Biochemist: A helical proline, with three hydrophobic antibody side chains gathered around it, marks this site on our target, an ABM domain-containing protein.

The target reads: MTVVRITRFKTDPANDAEMIDKRATLIAAVRESYPGLTEARLGRLEDGTWIDHWYWESAEHMQKALASAPTIPEAGAVFALTTDATAESAEIVAVV

The starting antibody Fv reads: VH: QVQLVQSGAEVKKPGASVKVSCKASGYTVTRHGINWVRQAPRQGLEWMGMIYFYSGDTRYAQKFKDRVTMTRDTSTSTVYMELSSLRSEDTAVYYCARIIYATYDDDVTSYWGQGTLVTVSS VL: DIVMTQTPLSLSVTPGQPASISCRSSESIQKFGGMELLYWYLHKPGQPPQLLIYLNYFRASGVPDRFSGSGSGTDFTLKISRVEAEDVGVYYCMQMNVYRMTFGGGTKVEIK

A model of the two together, with the target as the first chain:
Amino acid sequence: MTVVRITRFKTDPANDAEMIDKRATLIAAVRESYPGLTEARLGRLEDGTWIDHWYWESAEHMQKALASAPTIPEAGAVFALTTDATAESAEIVAVV
Amino acid sequence: QVQLVQSGAEVKKPGASVKVSCKASGYTVTRHGINWVRQAPRQGLEWMGMIYFYSGDTRYAQKFKDRVTMTRDTSTSTVYMELSSLRSEDTAVYYCARIIYATYDDDVTSYWGQGTLVTVSS
Amino acid sequence: DIVMTQTPLSLSVTPGQPASISCRSSESIQKFGGMELLYWYLHKPGQPPQLLIYLNYFRASGVPDRFSGSGSGTDFTLKISRVEAEDVGVYYCMQMNVYRMTFGGGTKVEIK
């Protein structure tokens, strides 16, 4: 069952371009090491909060990646530029 | 099979340095770090730091940052931990570890070296 | 640096009885993907440490279902529903953030 991990976070606006760049580098590193990340979409809410959708082939793919991906340096580079992160997950039950 | 094999026991005098090696085999090269953890007699586990194999980048625990140096040799799949200005309280078993290991084919686990006893005595 | 405090320091348990080990952090544990980066390890005599619980909730490979983790924020618990002789050793919680890892002081579990 396909799942999505939804993360919300804030940045210092001066760092937005760097954050987007470091995020792209992180996604590349995650895909190299962990199967099942199919798509990642970064949005911005009206109040400036970022909302990030990472789609996984299954909950198992996501859990295995979450277990050790925080230990790679590319994750730290993104975390250093973000604050107030929250997250939730959902199963994708319908697609049209 | 993942395997971490460490160099043998060492006896050192106070003020000297020790360099422990850790050779990795049996797994796909990844961006994950190799950690160094020690345990002194009758004490708990103490994280010393880690090195990322590919980049050589390091992270050190604050307690050790001025005395520890971690390096790697990509051609031999080996990492090294060097601790300088040794004291008697540095007597411990030193472990290298993939402290968390996860691949797409395997369940989540950890792999640890066999440990290297370093004894610091006058 | 974040400090991880475990209680009790030691625990003597009659075989088949439950055990509970507490781990408290000096600040909220780092999250990744909304999951707290909190881990439990067992160090049995004469063996290297072994991973028991990752991301606070999940059992590592080969870990029996009598082991479970719970908690959030700064307060975490490892429970053993029925202690067996093979469970003897020192249990450690460990936090991870982007820069460092920190072990708790350990809890020795013995059979009485």

Structural biologist: All structures and binding effects here are predicted by computation, not measured in a laboratory. H: and L: mark the antibody's heavy and light chains, target residues have no prefix, and numbering is sequential along each chain.

Biochemist: The first round is L:M96L. L:Met96 rests against that proline, Pro70, and Thr71. What happens?

Structural biologist: Predicted binding is unchanged, so methionine stays. Leucine keeps only Thr71, while L:Leu37 picks up Phe79, perhaps compensating.

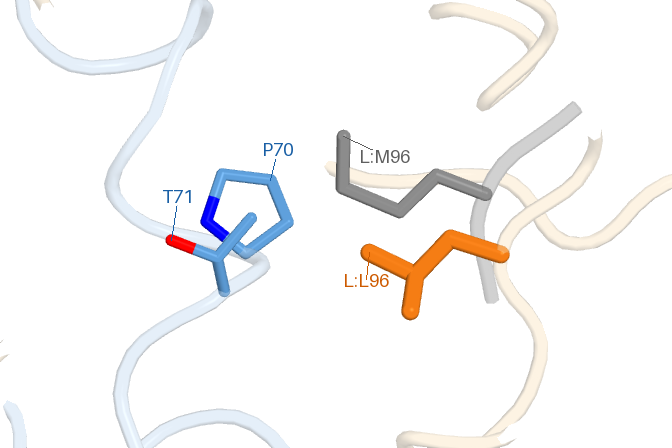
L:M96L beside Pro70 and Thr71, with the old side chain gray, the new one orange and target residues blue. Dashes in these pictures mark polar contacts in a single prediction; the text goes by what most predictions agree on, which may be fewer bonds.

Biochemist: And H:H32N? H:His32 hydrogen-bonds to Tyr34 and Ser68 and touches Ile72.

Structural biologist: This leaves predicted binding about level, and histidine remains. Asparagine bonds to Thr71 and the Ser68 backbone but loses the ring's packing, apparently an even trade.

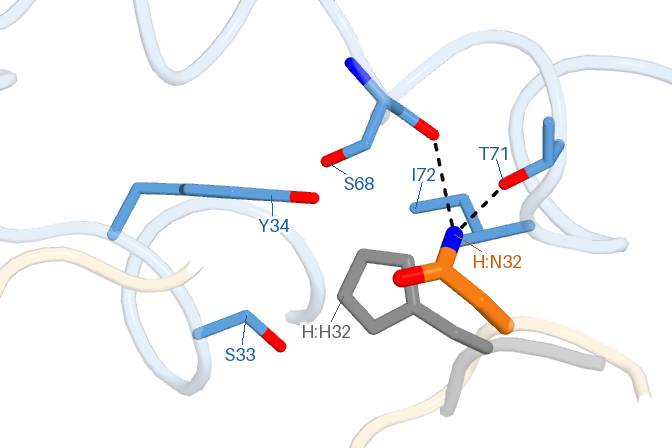
H:H32N among Tyr34, Ser68, Thr71 and Ile72.

Biochemist: What about L:Y39K, L:F58R and L:V98A together? L:Tyr39 bonds to the Ala67 backbone, L:Phe58 meets Gln63, and L:Val98 touches Gly76 and Phe79.

Structural biologist: They are predicted to weaken binding and are dropped. The variant cannot be placed reliably, so its contacts are unknown. Exchanging two rings for charges while shrinking valine may sacrifice hydrophobic packing.

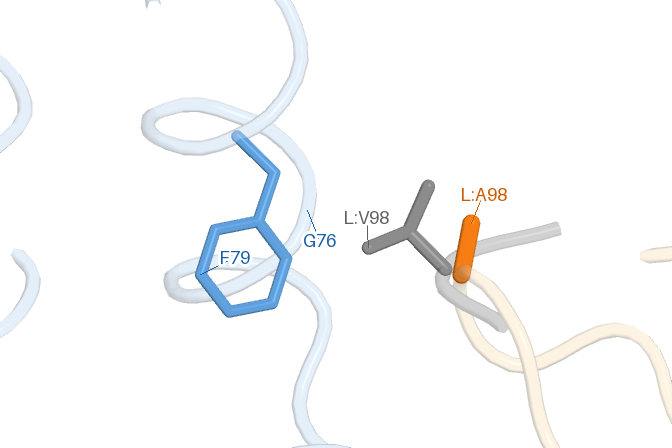
L:V98A near Gly76 and Phe79, overlaid on the earlier design's pose.

Biochemist: Next come H:R31Y and H:Y104F. H:Arg31 forms salt bridges with Glu32 and Glu74 and touches Ala29 and Ile72, while H:Tyr104 lies against Pro35.

Structural biologist: Predicted binding is reduced, so neither is kept. The new geometry is uncertain. Tyrosine cannot form those salt bridges, a plausible cost, though the hydroxyl lost from H:Tyr104 could also matter.

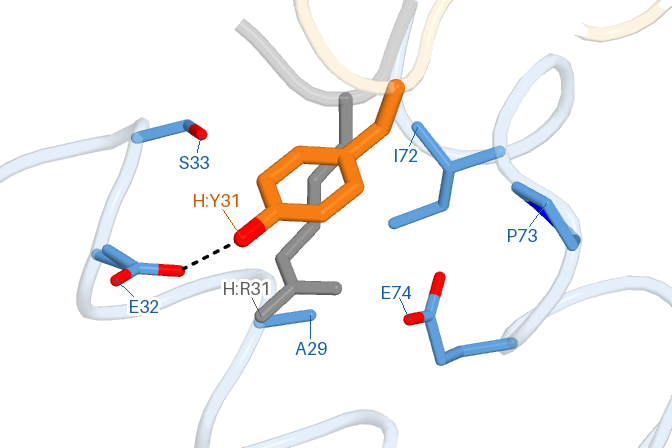
H:R31Y with Ala29, Glu32, Ile72 and Glu74.

Biochemist: How does L:G33Q fare? L:Gly33 makes a backbone hydrogen bond to Arg5.

Structural biologist: It is predicted to strengthen binding, giving the best design so far. Glutamine keeps that bond and lies against Arg5, Thr7 and Trp54 on the strands, plus helical Leu66. It probably fills space that glycine leaves empty. L:Tyr54 also gains a hydrogen bond to Gln63.

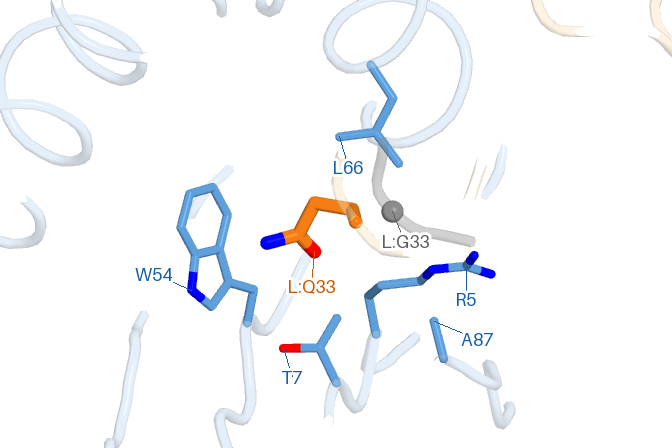
L:G33Q with Arg5, Thr7, Trp54 and Leu66.

Biochemist: On that background, H:H32N is paired with L:M35L. H:His32 now contacts Tyr34 and Ile72, and L:Met35 contacts Arg5 and Leu66.

Structural biologist: Predicted binding is essentially unchanged, and neither carries forward. Asparagine again bonds to Thr71 and the Ser68 backbone. Leucine keeps both of methionine's partners, suggesting that either hydrophobic side chain serves.

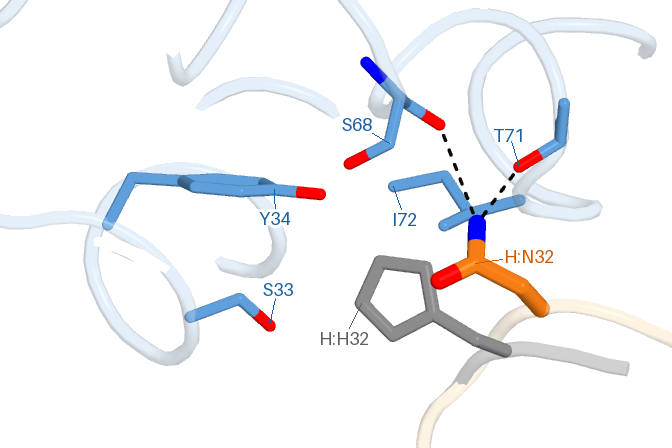
H:H32N beside Tyr34, Ser68, Thr71 and Ile72.

Biochemist: Another round combines L:M96L, L:Y99N and L:M101F. Here L:Met96 touches Thr71, while L:Tyr99 and L:Met101 have no consistent target partner.

Structural biologist: Predicted binding is improved, and all three join the best design so far. L:Leu96 touches Pro70 and Thr71, L:Asn99 hydrogen-bonds to the Ile72 backbone, and L:Phe101 grazes Thr71. Leucine alone was neutral earlier, so the new bond is an attractive explanation, but its effect is not isolated.

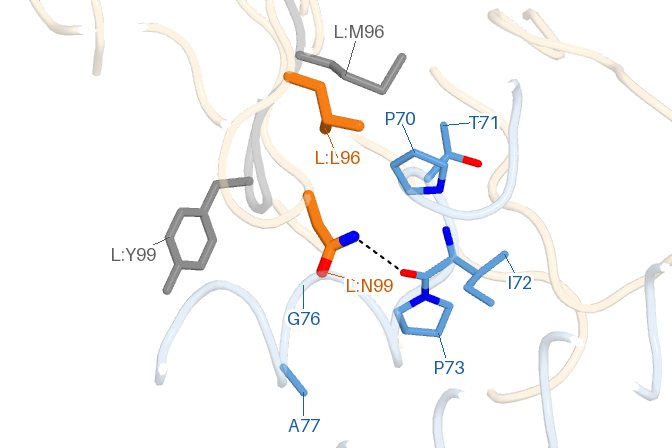
L:M96L and L:Y99N around Pro70, Thr71 and Ile72.

Biochemist: What of H:R31G with L:G34K? H:Arg31 still bridges Glu32 and Glu74, and L:Gly34 just brushes Arg5 and Ala87.

Structural biologist: The pair is predicted to impair binding severely and is discarded. No dependable arrangement emerges. Glycine cannot pair with the glutamates, and lysine may bring positive charge too near Arg5.

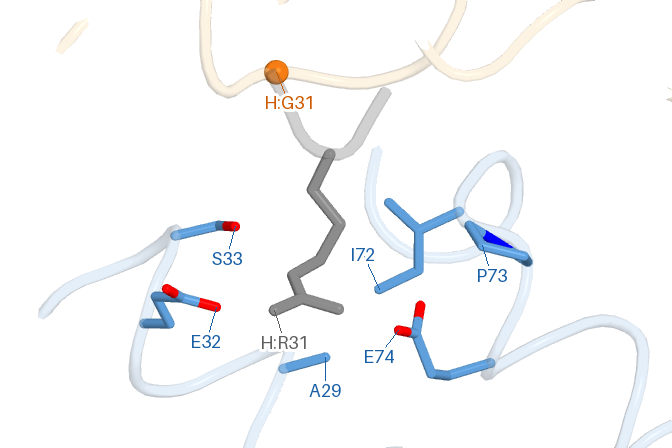
H:R31G near Glu32 and Glu74, overlaid on the earlier design's pose.

Biochemist: Now take L:K31E, L:G34L and L:L55I. L:Lys31 lightly touches Phe79 and Ala85, L:Gly34 skims Arg5 and Ala87, and L:Leu55 sits against Leu66 and Ala67.

Structural biologist: Predicted binding is sharply reduced, so all are set aside. The placement is too uncertain to explain why. This round and the previous one both replace L:Gly34, whose flexibility the loop might need, but other replacements accompany it each time.

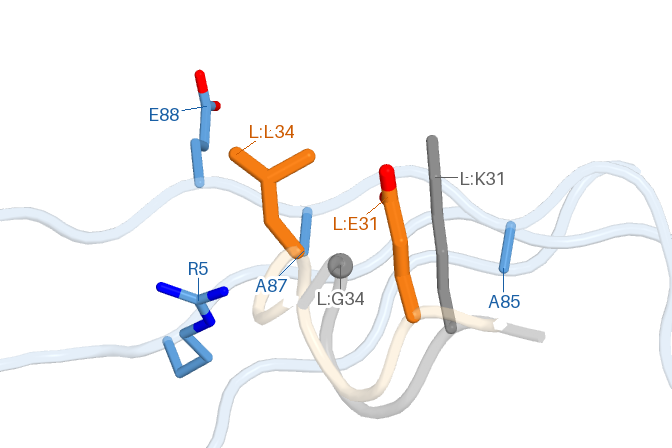
L:G34L and L:K31E with Arg5, Ala85, Ala87 and Glu88.

Biochemist: And L:L37F alone? L:Leu37 nestles against Pro70 and Phe79.

Structural biologist: It is predicted to weaken binding greatly, so leucine stays. Phenylalanine keeps both partners, but L:Asn99 loses its bond to Ile72, L:Val98 loses Gly76, and H:Tyr104 loses a contact with Glu60. The larger ring may push the surrounding interface out of register.

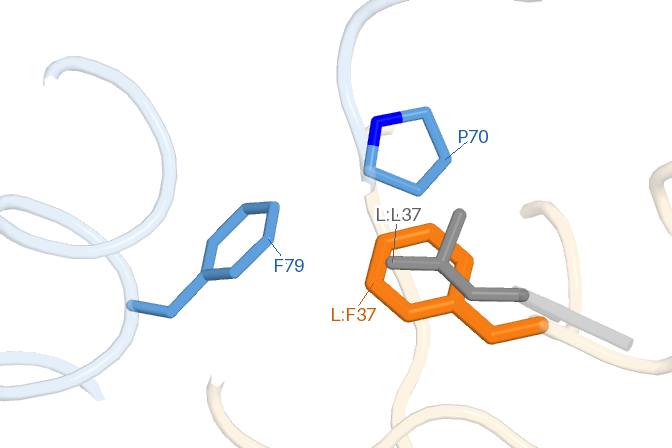
L:L37F beside Pro70 and Phe79.

Biochemist: What do H:A102S and H:D107Q do? H:Ala102 has faint contacts with Tyr34, Lys64, Ala67 and Ser68, and H:Asp107 with Lys64.

Structural biologist: They leave predicted binding much the same and are not adopted. Serine bonds to Ser68 and the Lys64 backbone, while glutamine only brushes Lys64. The new bonds may merely repay the cost of displacing water.

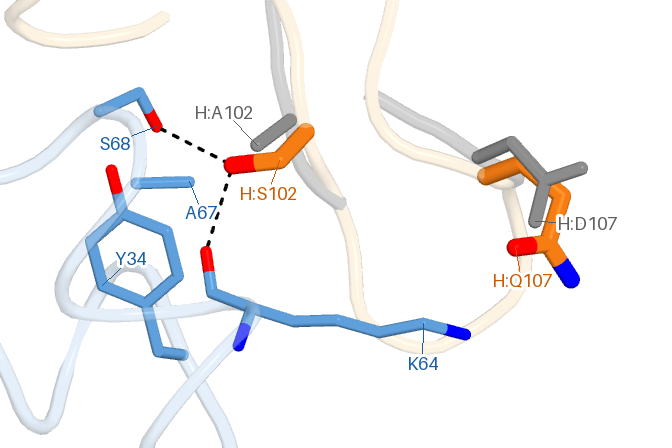
H:A102S and H:D107Q with Tyr34, Lys64, Ala67 and Ser68.

Biochemist: Consider L:K31F with L:N99Y. L:Lys31 grazes Phe79 and Ala85, and L:Asn99 bonds to the Ile72 backbone.

Structural biologist: Predicted binding is greatly reduced, and both are rejected. L:Phe31 only skims Phe79, L:Tyr99 trades the bond for a glancing touch on Gly76, and L:Gln30 loses its contact with Phe79. This fits a useful role for the short asparagine amide, although removing lysine may contribute.

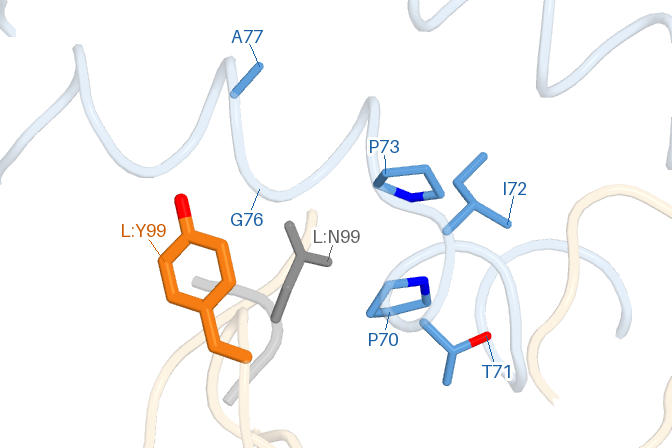
L:N99Y near Ile72, Pro73 and Gly76.

Biochemist: How about H:R31T and L:Q33Y? H:Arg31 holds its two glutamates, and L:Gln33 contacts Arg5, Thr7, Trp54 and Leu66.

Structural biologist: Together they are predicted to impair binding heavily, so neither stays. Threonine bonds to Ser33, but the salt bridges disappear, and H:Asp107 comes close to like-charged Glu60. Tyrosine preserves most of glutamine's contacts and adds a hydrogen bond to Trp54, making the missing arginine the likelier cause.

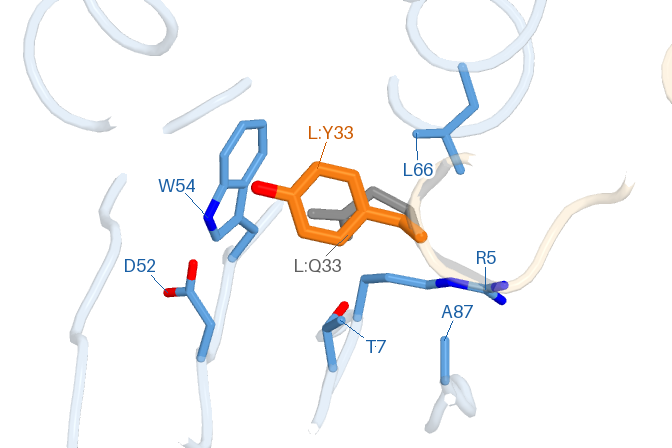
L:Q33Y with Arg5, Thr7, Trp54 and Leu66.

Biochemist: Then there are L:F58D and L:V98M. L:Phe58 leans on Gln63, and L:Val98 on Gly76.

Structural biologist: These are predicted to improve binding, and both enter the best design so far. Methionine reaches Phe79 and Ala80, aspartate has no lasting target contact, and L:Leu55 loses Leu66. The longer, flexible methionine plausibly suits that nonpolar helix surface, though the two effects cannot be separated.

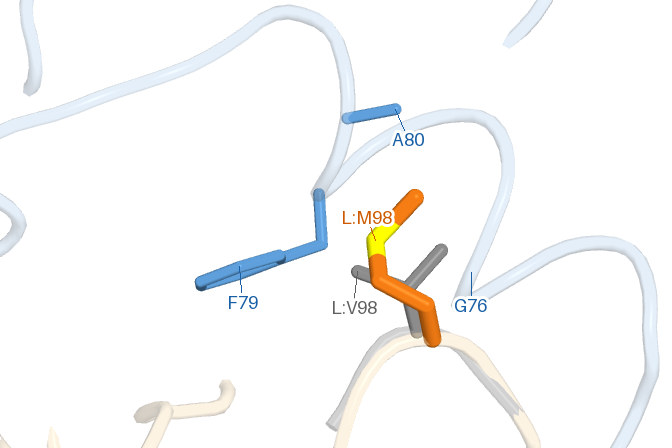
L:V98M with Gly76, Phe79 and Ala80.

Biochemist: What follows from L:F32I? L:Phe32 lies across Leu66, Ala69 and Pro70.

Structural biologist: Predicted binding is steeply reduced, so phenylalanine is retained. The variant has no trustworthy placement, but a shorter, branched side chain probably cannot cover this patch as the flat ring does.

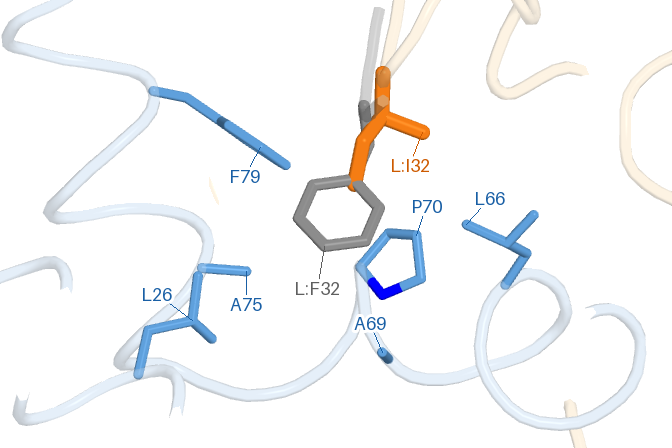
L:F32I among Leu66, Ala69, Pro70 and Phe79.

Biochemist: Which design is best overall?

Structural biologist: The one carrying L:G33Q, L:F58D, L:M96L, L:V98M, L:Y99N and L:M101F, with the original heavy chain. Its predicted binding is greatly improved over the start, with moderate confidence in the modelled interface.

Its sequence is: VH: QVQLVQSGAEVKKPGASVKVSCKASGYTVTRHGINWVRQAPRQGLEWMGMIYFYSGDTRYAQKFKDRVTMTRDTSTSTVYMELSSLRSEDTAVYYCARIIYATYDDDVTSYWGQGTLVTVSS VL: DIVMTQTPLSLSVTPGQPASISCRSSESIQKFQGMELLYWYLHKPGQPPQLLIYLNYDRASGVPDRFSGSGSGTDFTLKISRVEAEDVGVYYCMQLNMNRFTFGGGTKVEIK

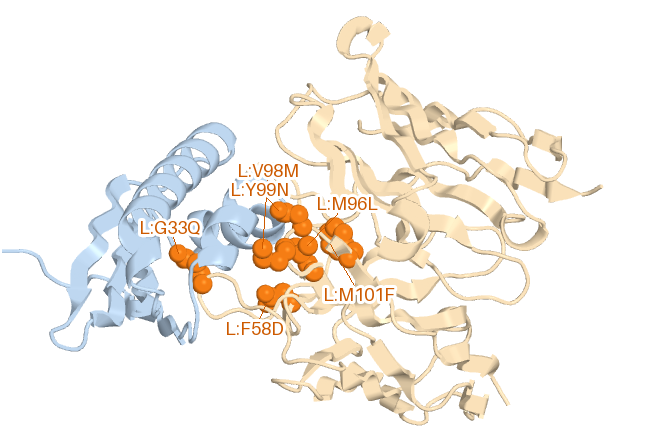
The whole final complex, with the target pale blue, the binder pale orange and side chains that differ from the start as orange spheres.

Biochemist: So what does this target want from a binder?

Structural biologist: The predictions favor closely fitted hydrophobic side chains around Pro70: a ring at L:Phe32, with L:Leu37 and L:Leu96 alongside. They favor L:Gln33 over glycine for reaching the strands. With less certainty, because the replacements come in groups, they also favor positive H:Arg31 between Glu32 and Glu74, a short amide at L:Asn99 for the Ile72 backbone, and long, nonpolar L:Met98 against Phe79 and Ala80.

Extra hydrogen bonds near Lys64 and Ser68 bring no evident predicted gain. The models argue against enlarging L:Leu37 to a ring or exchanging L:Phe32 for isoleucine and, more tentatively, against removing the charge of H:Arg31 or putting a bulky side chain in place of L:Gly34.